Refining a nanobody against a sorbitol dehydrogenase

An aspartate projects from a helix of the target, a charged side chain among aromatic rings and small alanines. It marks the site where a nanobody is modelled against the membrane-bound, FAD-containing D-sorbitol dehydrogenase of Betaproteobacteria, shown here by a sequence that may be only one domain. All structures and binding effects described below are computed predictions, and none is a measurement.

Target sequence: MIVSRRQFIRTGVAGSLLLAFSGWLNAAGERRLSSDERAMLAAIAAALLDGALPPAGDERSRLVALTVDGIARTIAGLSVASQREIGELFGLLVLAPGRMVLAGVGKPWREAGVGDVSAFLESWRTSRLALLQGAYAALHDLTFGAWYARPDTWEAIAYPGPPRGYF

Starting nanobody: QVQLVESGGGLVQPGGSLRLSCAASGFTLRDAHNYWVRQAPGKGPEWLSHMTGYLGLTKYTDSVKGRFTISRDNAKNTLYLQMNSLKPDDTAVYYCVAIDYGGRPLTYWGQGTQVTVSS

Modelled complex:
Amino acid sequence: MIVSRRQFIRTGVAGSLLLAFSGWLNAAGERRLSSDERAMLAAIAAALLDGALPPAGDERSRLVALTVDGIARTIAGLSVASQREIGELFGLLVLAPGRMVLAGVGKPWREAGVGDVSAFLESWRTSRLALLQGAYAALHDLTFGAWYARPDTWEAIAYPGPPRGYF
Amino acid sequence: QVQLVESGGGLVQPGGSLRLSCAASGFTLRDAHNYWVRQAPGKGPEWLSHMTGYLGLTKYTDSVKGRFTISRDNAKNTLYLQMNSLKPDDTAVYYCVAIDYGGRPLTYWGQGTQVTVSS
Repeated sequence: MIVSRRQFIRTGVAGSLLLAFSGWLNAAGERRLSSDERAMLAAIAAALLDGALPPAGDERSRLVALTVDGIARTIAGLSVASQREIGELFGLLVLAPGRMVLAGVGKPWREAGVGDVSAFLESWRTSRLALLQGAYAALHDLTFGAWYARPDTWEAIAYPGPPRGYF
Repeated sequence: QVQLVESGGGLVQPGGSLRLSCAASGFTLRDAHNYWVRQAPGKGPEWLSHMTGYLGLTKYTDSVKGRFTISRDNAKNTLYLQMNSLKPDDTAVYYCVAIDYGGRPLTYWGQGTQVTVSS
């Protein structure tokens, strides 16, 4: 059954593509990221935010880690159903077969460069499969929601600003 | 062709309320990040609120938290900002902004609508 990307999270992907990651669901009333999930999200966040992040170095690494922390907090506030669906997506991507076959990322997430991760993200964004487009939109929402929850990131959003004459 | 058109601004007394609307055309608001931004006279732009397109996650700057509410009607492809307990410091031009999900995202701005809070 084809599902729209707007309905990806609600309809779930467990019956089609994902295996539940038990570590994702193991805390009673608490959700937390495994180290493999954190590495994956750090790679994705670095690629999505590449234009907004400072050059390679300690500050870039710190901002990426803060963004991943924000993603974890955002997920913890979602409905149980949404948390399960997101956990299934993360479980698929952290396992080597899912990373290599579905994402097309050959290196482990901790070693994956911005170029390879950006190519993965673009392949899902432009995919003919609504499920993959929805998964991309969810990753993007989580990353940018966490990033723009911090007021010091808002100067980058204003660039280039509105068309001439707005300010 | 992408277009964002704000409406609902005007003159209101302190303590009053306004609801701003932003009608989008040429794209679907659920396919972009949606924002409200304001610029007061003599000040830089202030990003007030964010709603993500797909999941509908919302965030607010501290100065408007609890007083302003971002919402969206997907059937009408329209973004809203409900502004309650308005203060003279809320006087500004209010802009609707969208950032698409592209690999090199484009930022689209509306024309702005004036809100004036004065007794």

Numbering runs sequentially along each chain and follows no antibody scheme. The aspartate is target Asp141, and the nanobody's CDR2 loop hydrogen bonds to it. CDR1 and CDR3 reach target His140 and Ile157, while the framework meets the stretch from Trp154 to Phe167. Every replacement is in the nanobody and is judged against the working design, the best so far.

The first design, p.His33Ile, scores above the start. In CDR1, His33 hydrogen bonds to target His140 and touches Phe144, whereas isoleucine lies against Phe144 and Tyr148. The pose shifts, and nanobody Tyr35 gains a hydrogen bond to the backbone of target Tyr148. A compact nonpolar group seems to suit these rings, although the shift may contribute. This becomes the working design.

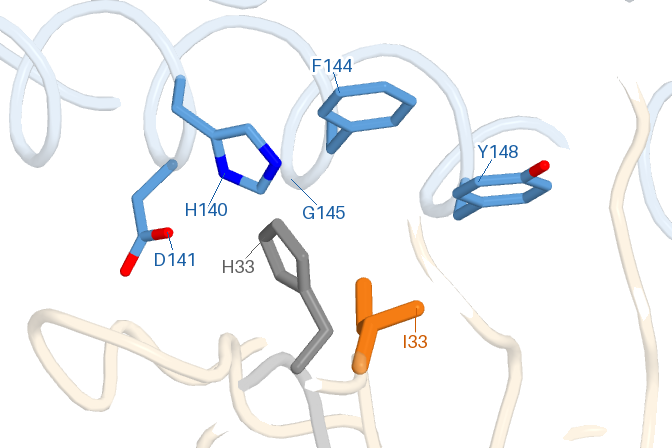
The p.His33Ile replacement near target His140, Phe144 and Tyr148, with the old side chain gray, the new one orange and target residues blue. Here and below, any dashes link polar atoms that lie close in one sampled model; the text goes by what most predictions agree on, which may be fewer bonds.

With p.Lys59Thr, the design ranks worse. The long lysine in CDR2 reaches target Ala149, but threonine makes no lasting contact, probably because it is too short. Lys59 stays.

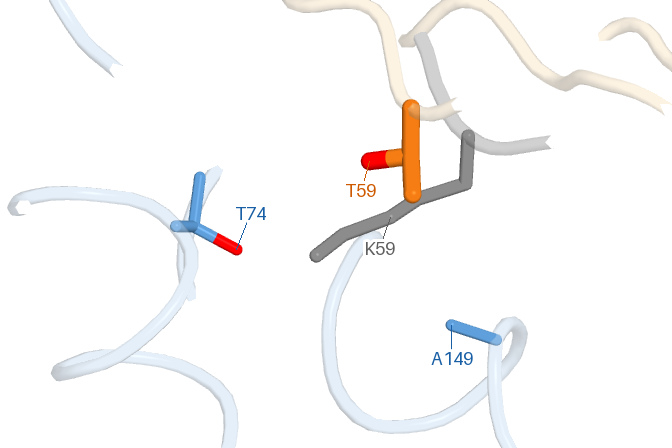
The p.Lys59Thr replacement with target Thr74 and Ala149.

The predicted effect of p.Leu55Ala/p.Thr107Met is strongly negative. In the working design, CDR2 Leu55 covers target Ala138 and Asp141, and CDR3 Thr107 touches target Ile157 and hydrogen bonds to its backbone. The variant has no reliable placement on the target. Lost bulk or a lost hydroxyl could be responsible, and both replacements are dropped.

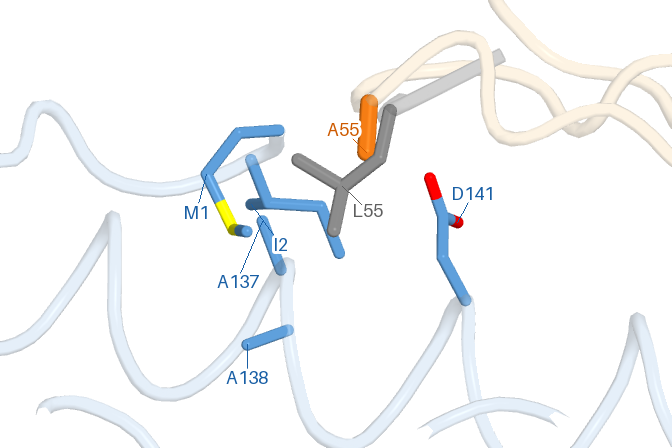
The p.Leu55Ala replacement near target Ala137, Ala138 and Asp141.

Next, p.Ile99Met scores below the working design. Methionine keeps this CDR3 position against target Ile157 and adds Tyr148, so the contacts do not explain the decline. Ile99 is retained.

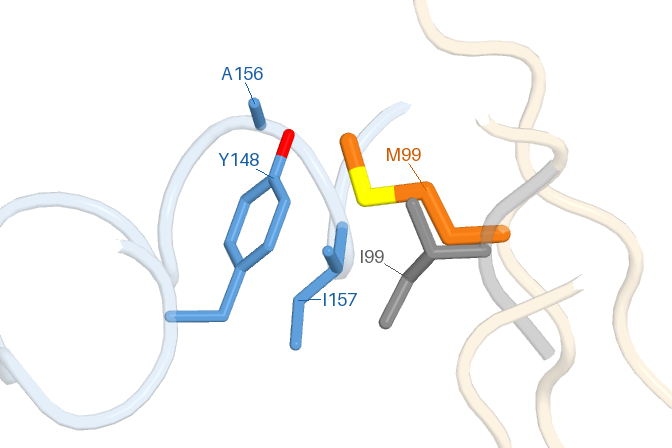
The p.Ile99Met replacement beside target Tyr148 and Ile157.

The replacement p.Tyr54Leu is expected to hurt greatly. The CDR2 tyrosine spreads over target Tyr136, Ala137, His140 and Asp141, and its backbone hydrogen bonds to Asp141. With leucine, the complex cannot be modelled with confidence, which suggests that greasy bulk cannot stand in for the broad ring.

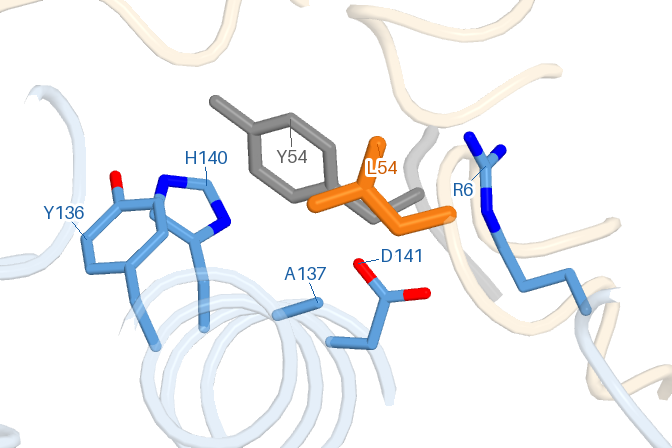
The p.Tyr54Leu replacement among target Tyr136, Ala137, His140 and Asp141.

A design carrying p.Ile33Phe/p.Tyr101Phe ranks far worse. Beforehand, Ile33 meets target Phe144 and Tyr148, and CDR3 Tyr101 rests on target His140. Afterward, no dependable pose emerges. One replacement adds bulk and the other removes a hydroxyl, but this design alone cannot apportion the loss. Neither is kept.

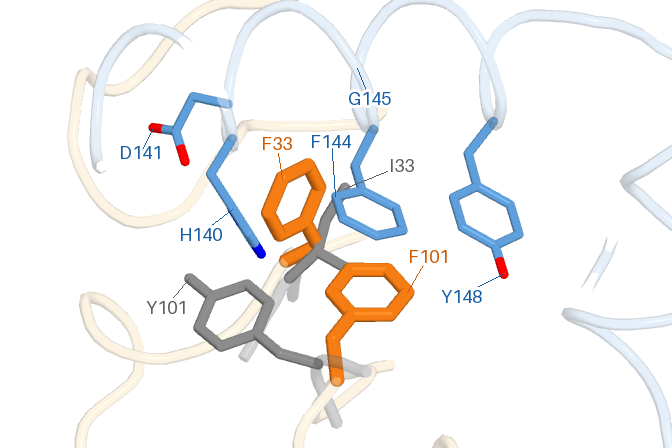
The p.Ile33Phe/p.Tyr101Phe replacements near target His140, Phe144 and Tyr148.

For p.Tyr54Ile, the predicted effect is strongly negative. The nanobody's position becomes uncertain, as it does with leucine. Branching nearer the backbone apparently does nothing to replace the ring's coverage of the target helix.

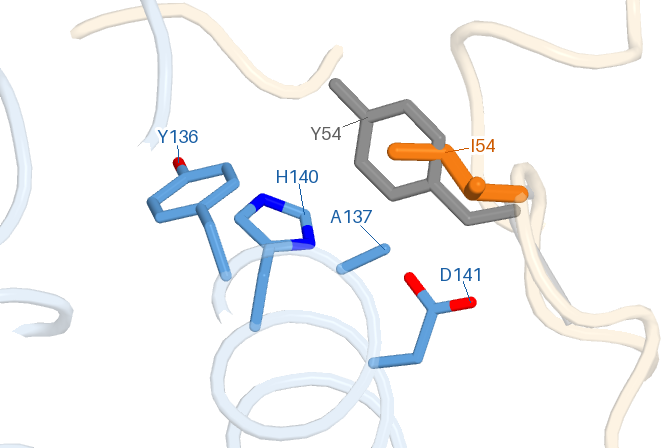
The p.Tyr54Ile replacement with target Tyr136, Ala137, His140 and Asp141.

The pair p.Tyr35Phe/p.Leu57Val scores below the working design. CDR1 Tyr35 hydrogen bonds to target Trp154 and the backbone of Tyr148, while phenylalanine only presses against Tyr148 and Ile157. In CDR2, Leu57 touches target Asp141, and valine meets Thr74 instead. The pose moves, and nanobody Thr107 loses its hydrogen bond. The missing hydroxyl is a plausible cause, but the valine may share the blame. Both are discarded.

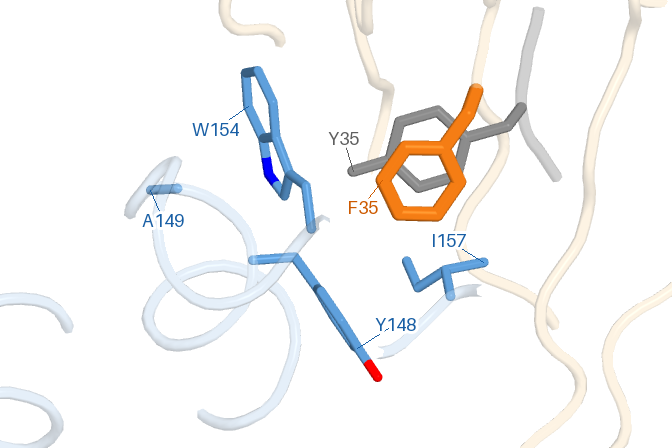
The p.Tyr35Phe replacement near target Tyr148, Trp154 and Ile157.

On its own, p.Tyr101Phe ranks worse. Phenylalanine keeps the contact with target His140 and adds Phe144 and Tyr148, yet nanobody Tyr35 loses its bond to the Tyr148 backbone, which may outweigh the extra packing. The decline is milder than in the earlier pair, implying that Phe33 adds harm there. Tyr101 stays.

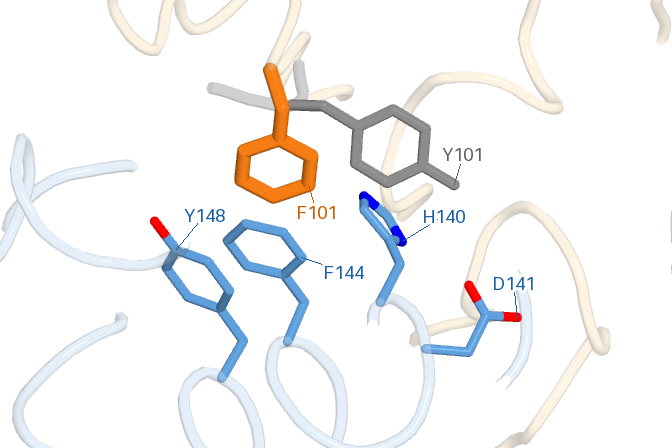
The p.Tyr101Phe replacement beside target His140, Phe144 and Tyr148.

The p.Tyr54Val design scores far below the working design. Valine offers little surface to cover target Tyr136 through Asp141, and the model finds no convincing arrangement. Since all these aliphatic residues can still make the backbone hydrogen bond in principle, the tyrosine side chain itself appears to matter.

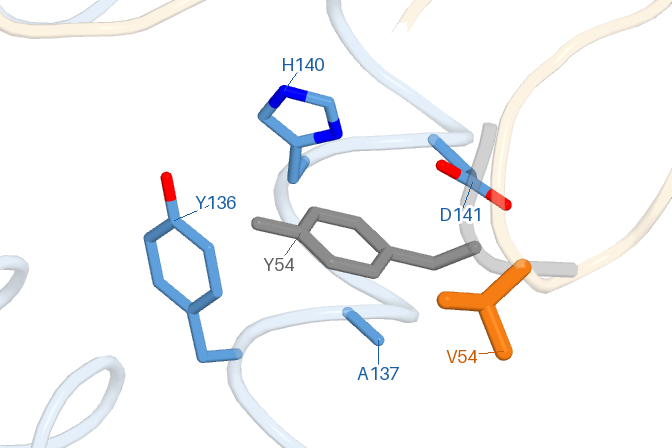
The p.Tyr54Val replacement with target Tyr136, Ala137, His140 and Asp141.

Together, p.His50Met/p.Gly53Gln are expected to help. Both lie in CDR2. His50 touches target Ala149, and methionine extends the contact to Tyr148. Gly53 only grazes target Asp141, while glutamine reaches His140. A flexible nonpolar chain plausibly fits the alanine and ring well, though either replacement could supply the gain. Both enter the working design.

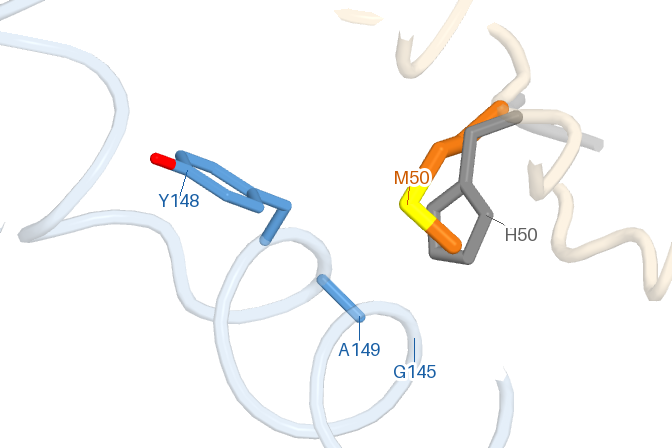
The p.His50Met replacement near target Gly145, Tyr148 and Ala149.

Against this new reference, p.Ile33Phe/p.Tyr101Ile ranks worse. Position 33 trades target Tyr148 for His140, and position 101 adds Tyr148 to its contact with Phe144. Meanwhile, nanobody Met50 loses Tyr148, and Tyr35 and Thr107 no longer lie against target Ile157. Exchanging ring and branched chain may unsettle these neighbors, so the pair is set aside.

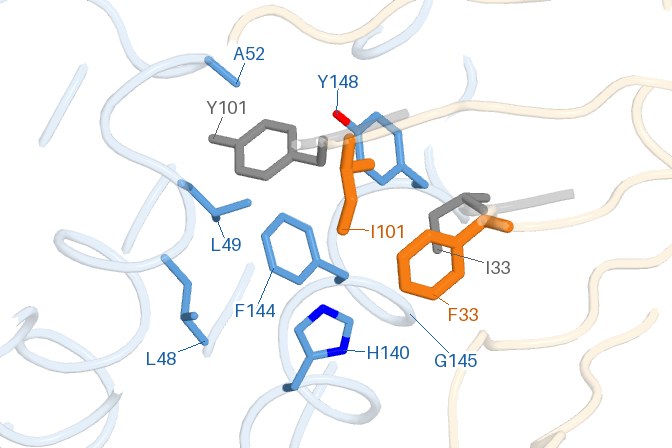
The p.Ile33Phe/p.Tyr101Ile replacements near target His140, Phe144 and Tyr148.

The combination p.Tyr35Met/p.Thr52Asp is expected to hurt severely. Tyr35 bonds to the backbone of target Tyr148, and CDR2 Thr52 bonds to target Asp141. The variant yields no trustworthy pose. Methionine lacks the hydroxyl, and a new aspartate could repel Asp141, but their effects cannot be separated. Neither is adopted.

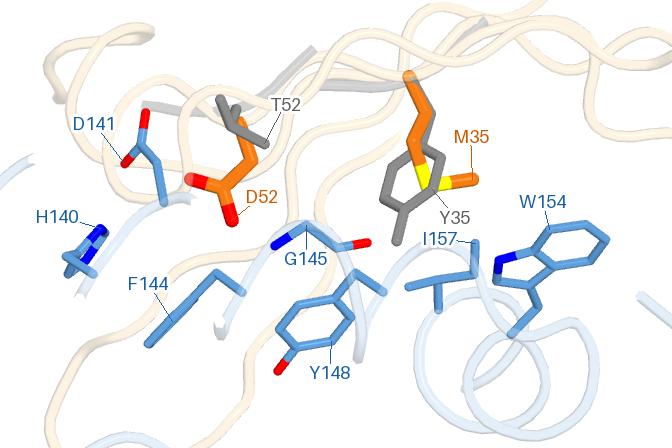
The p.Tyr35Met/p.Thr52Asp variant laid onto the earlier design's pose, near target Asp141, Tyr148 and Ile157.

With p.Lys59Tyr, the design scores far above the working design. Lysine at this stage hydrogen bonds to target Thr74 and touches Ala149. Tyrosine preserves both interactions and also lies against Thr74 and Gly145, while nanobody Leu57 gains target Leu142. Glycine and alanine leave a shallow helix surface that a flat ring can probably cover well, and the need for reach fits the threonine result. Tyr59 is carried forward.

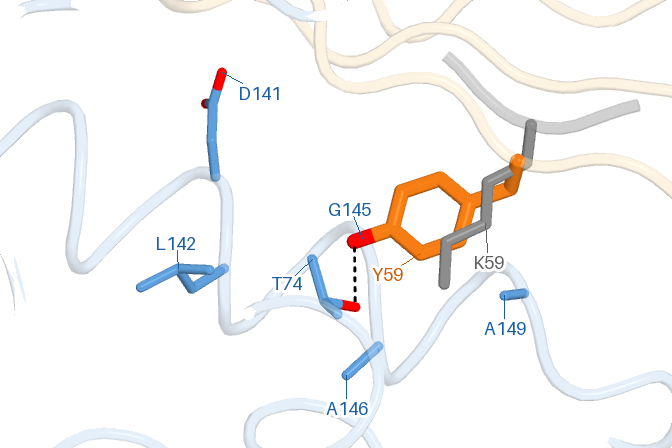
The p.Lys59Tyr replacement with target Thr74, Gly145 and Ala149.

The predicted effect of p.Gly56Val is negative. Either residue at this CDR2 position scarcely meets target Asp141, so direct contacts offer no explanation. The pose shifts, perhaps because valine restricts a turn that glycine permits. Gly56 is kept.

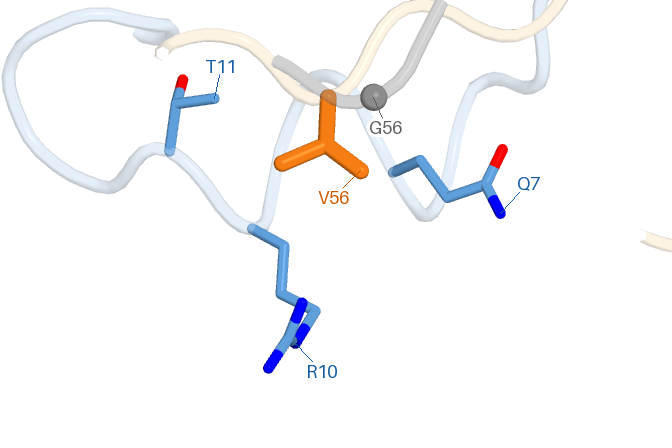
The p.Gly56Val replacement with target Gln7, Arg10 and Thr11.

The reversion p.Met50His ranks far worse. Histidine touches the same target residues, Gly145, Tyr148 and Ala149, and even hydrogen bonds to the Gly145 backbone. However, the pose changes, nanobody Tyr35 loses its bond to target Tyr148, and framework Trp47 leaves target Ile157 and Ala158. The rigid polar ring seems to fit less well than methionine. This isolates the value of Met50 in the present background, and it stays.

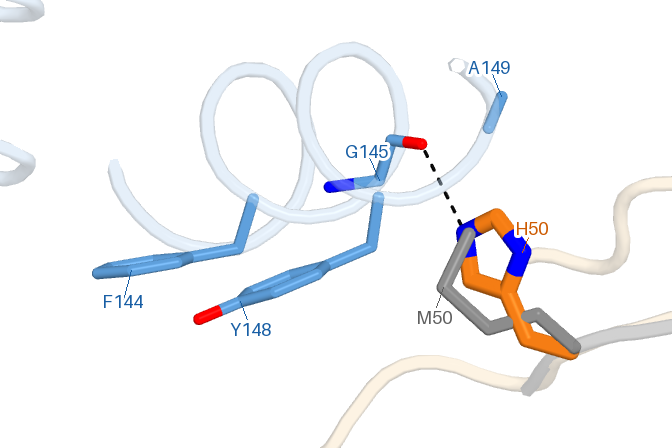
The p.Met50His replacement beside target Gly145, Tyr148 and Ala149.

The p.Thr52Asn design scores far below the working design. Threonine sits against target Asp141 and hydrogen bonds to it, whereas asparagine leaves the complex without a credible pose. Asparagine is neutral and can donate hydrogen bonds, so the position probably needs threonine's particular shape and hydroxyl placement.

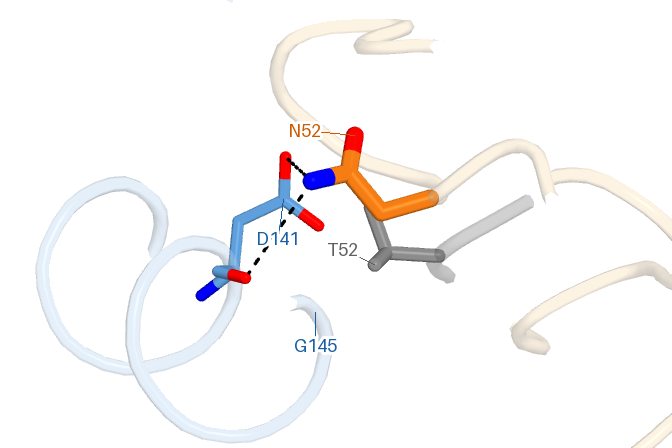
The p.Thr52Asn replacement near target Asp141 and Gly145.

The best design overall is p.His33Ile/p.His50Met/p.Gly53Gln/p.Lys59Tyr. It ranks far better than the start in predicted binding, and its interface is modelled with confidence.

Final nanobody: QVQLVESGGGLVQPGGSLRLSCAASGFTLRDAINYWVRQAPGKGPEWLSMMTQYLGLTYYTDSVKGRFTISRDNAKNTLYLQMNSLKPDDTAVYYCVAIDYGGRPLTYWGQGTQVTVSS

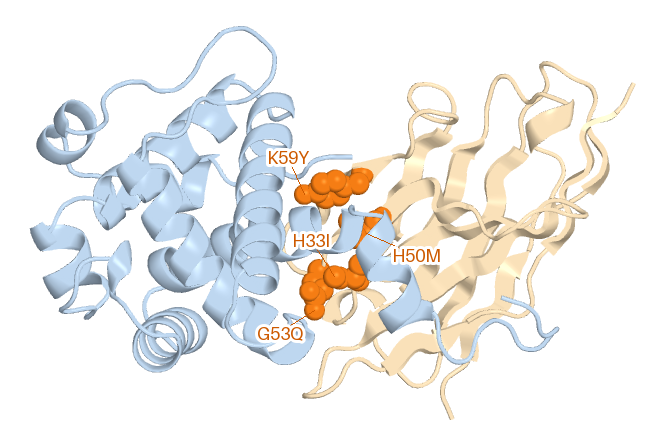
The whole final complex, with the target pale blue, the nanobody pale orange and side chains that differ from the start as orange spheres.

The predictions favor a binder that surrounds target Asp141 with Thr52 and the backbone of Tyr54 and Leu55, with the Tyr54 ring covering the adjacent helix. Around target Phe144, Gly145, Tyr148 and Ala149, they favor nonpolar Ile33 and Met50, along with a long, aromatic Tyr59 that bonds to target Thr74. Nanobody Tyr101, Ile99 and Gly56 are best left in place. Tyr35 and Thr107 bond to the target backbone, though neither is tested alone, and Gln53 has no demonstrated benefit of its own. Framework Trp47, Tyr95 and Trp109 complete the interface between target Trp154 and Phe167.

The modelled results argue against aliphatic residues at nanobody position 54, asparagine or probably aspartate at 52, histidine at 33 or 50, and a short side chain at 59. They also discourage extra contacts that come at the cost of the hydrogen bond between nanobody Tyr35 and the target backbone.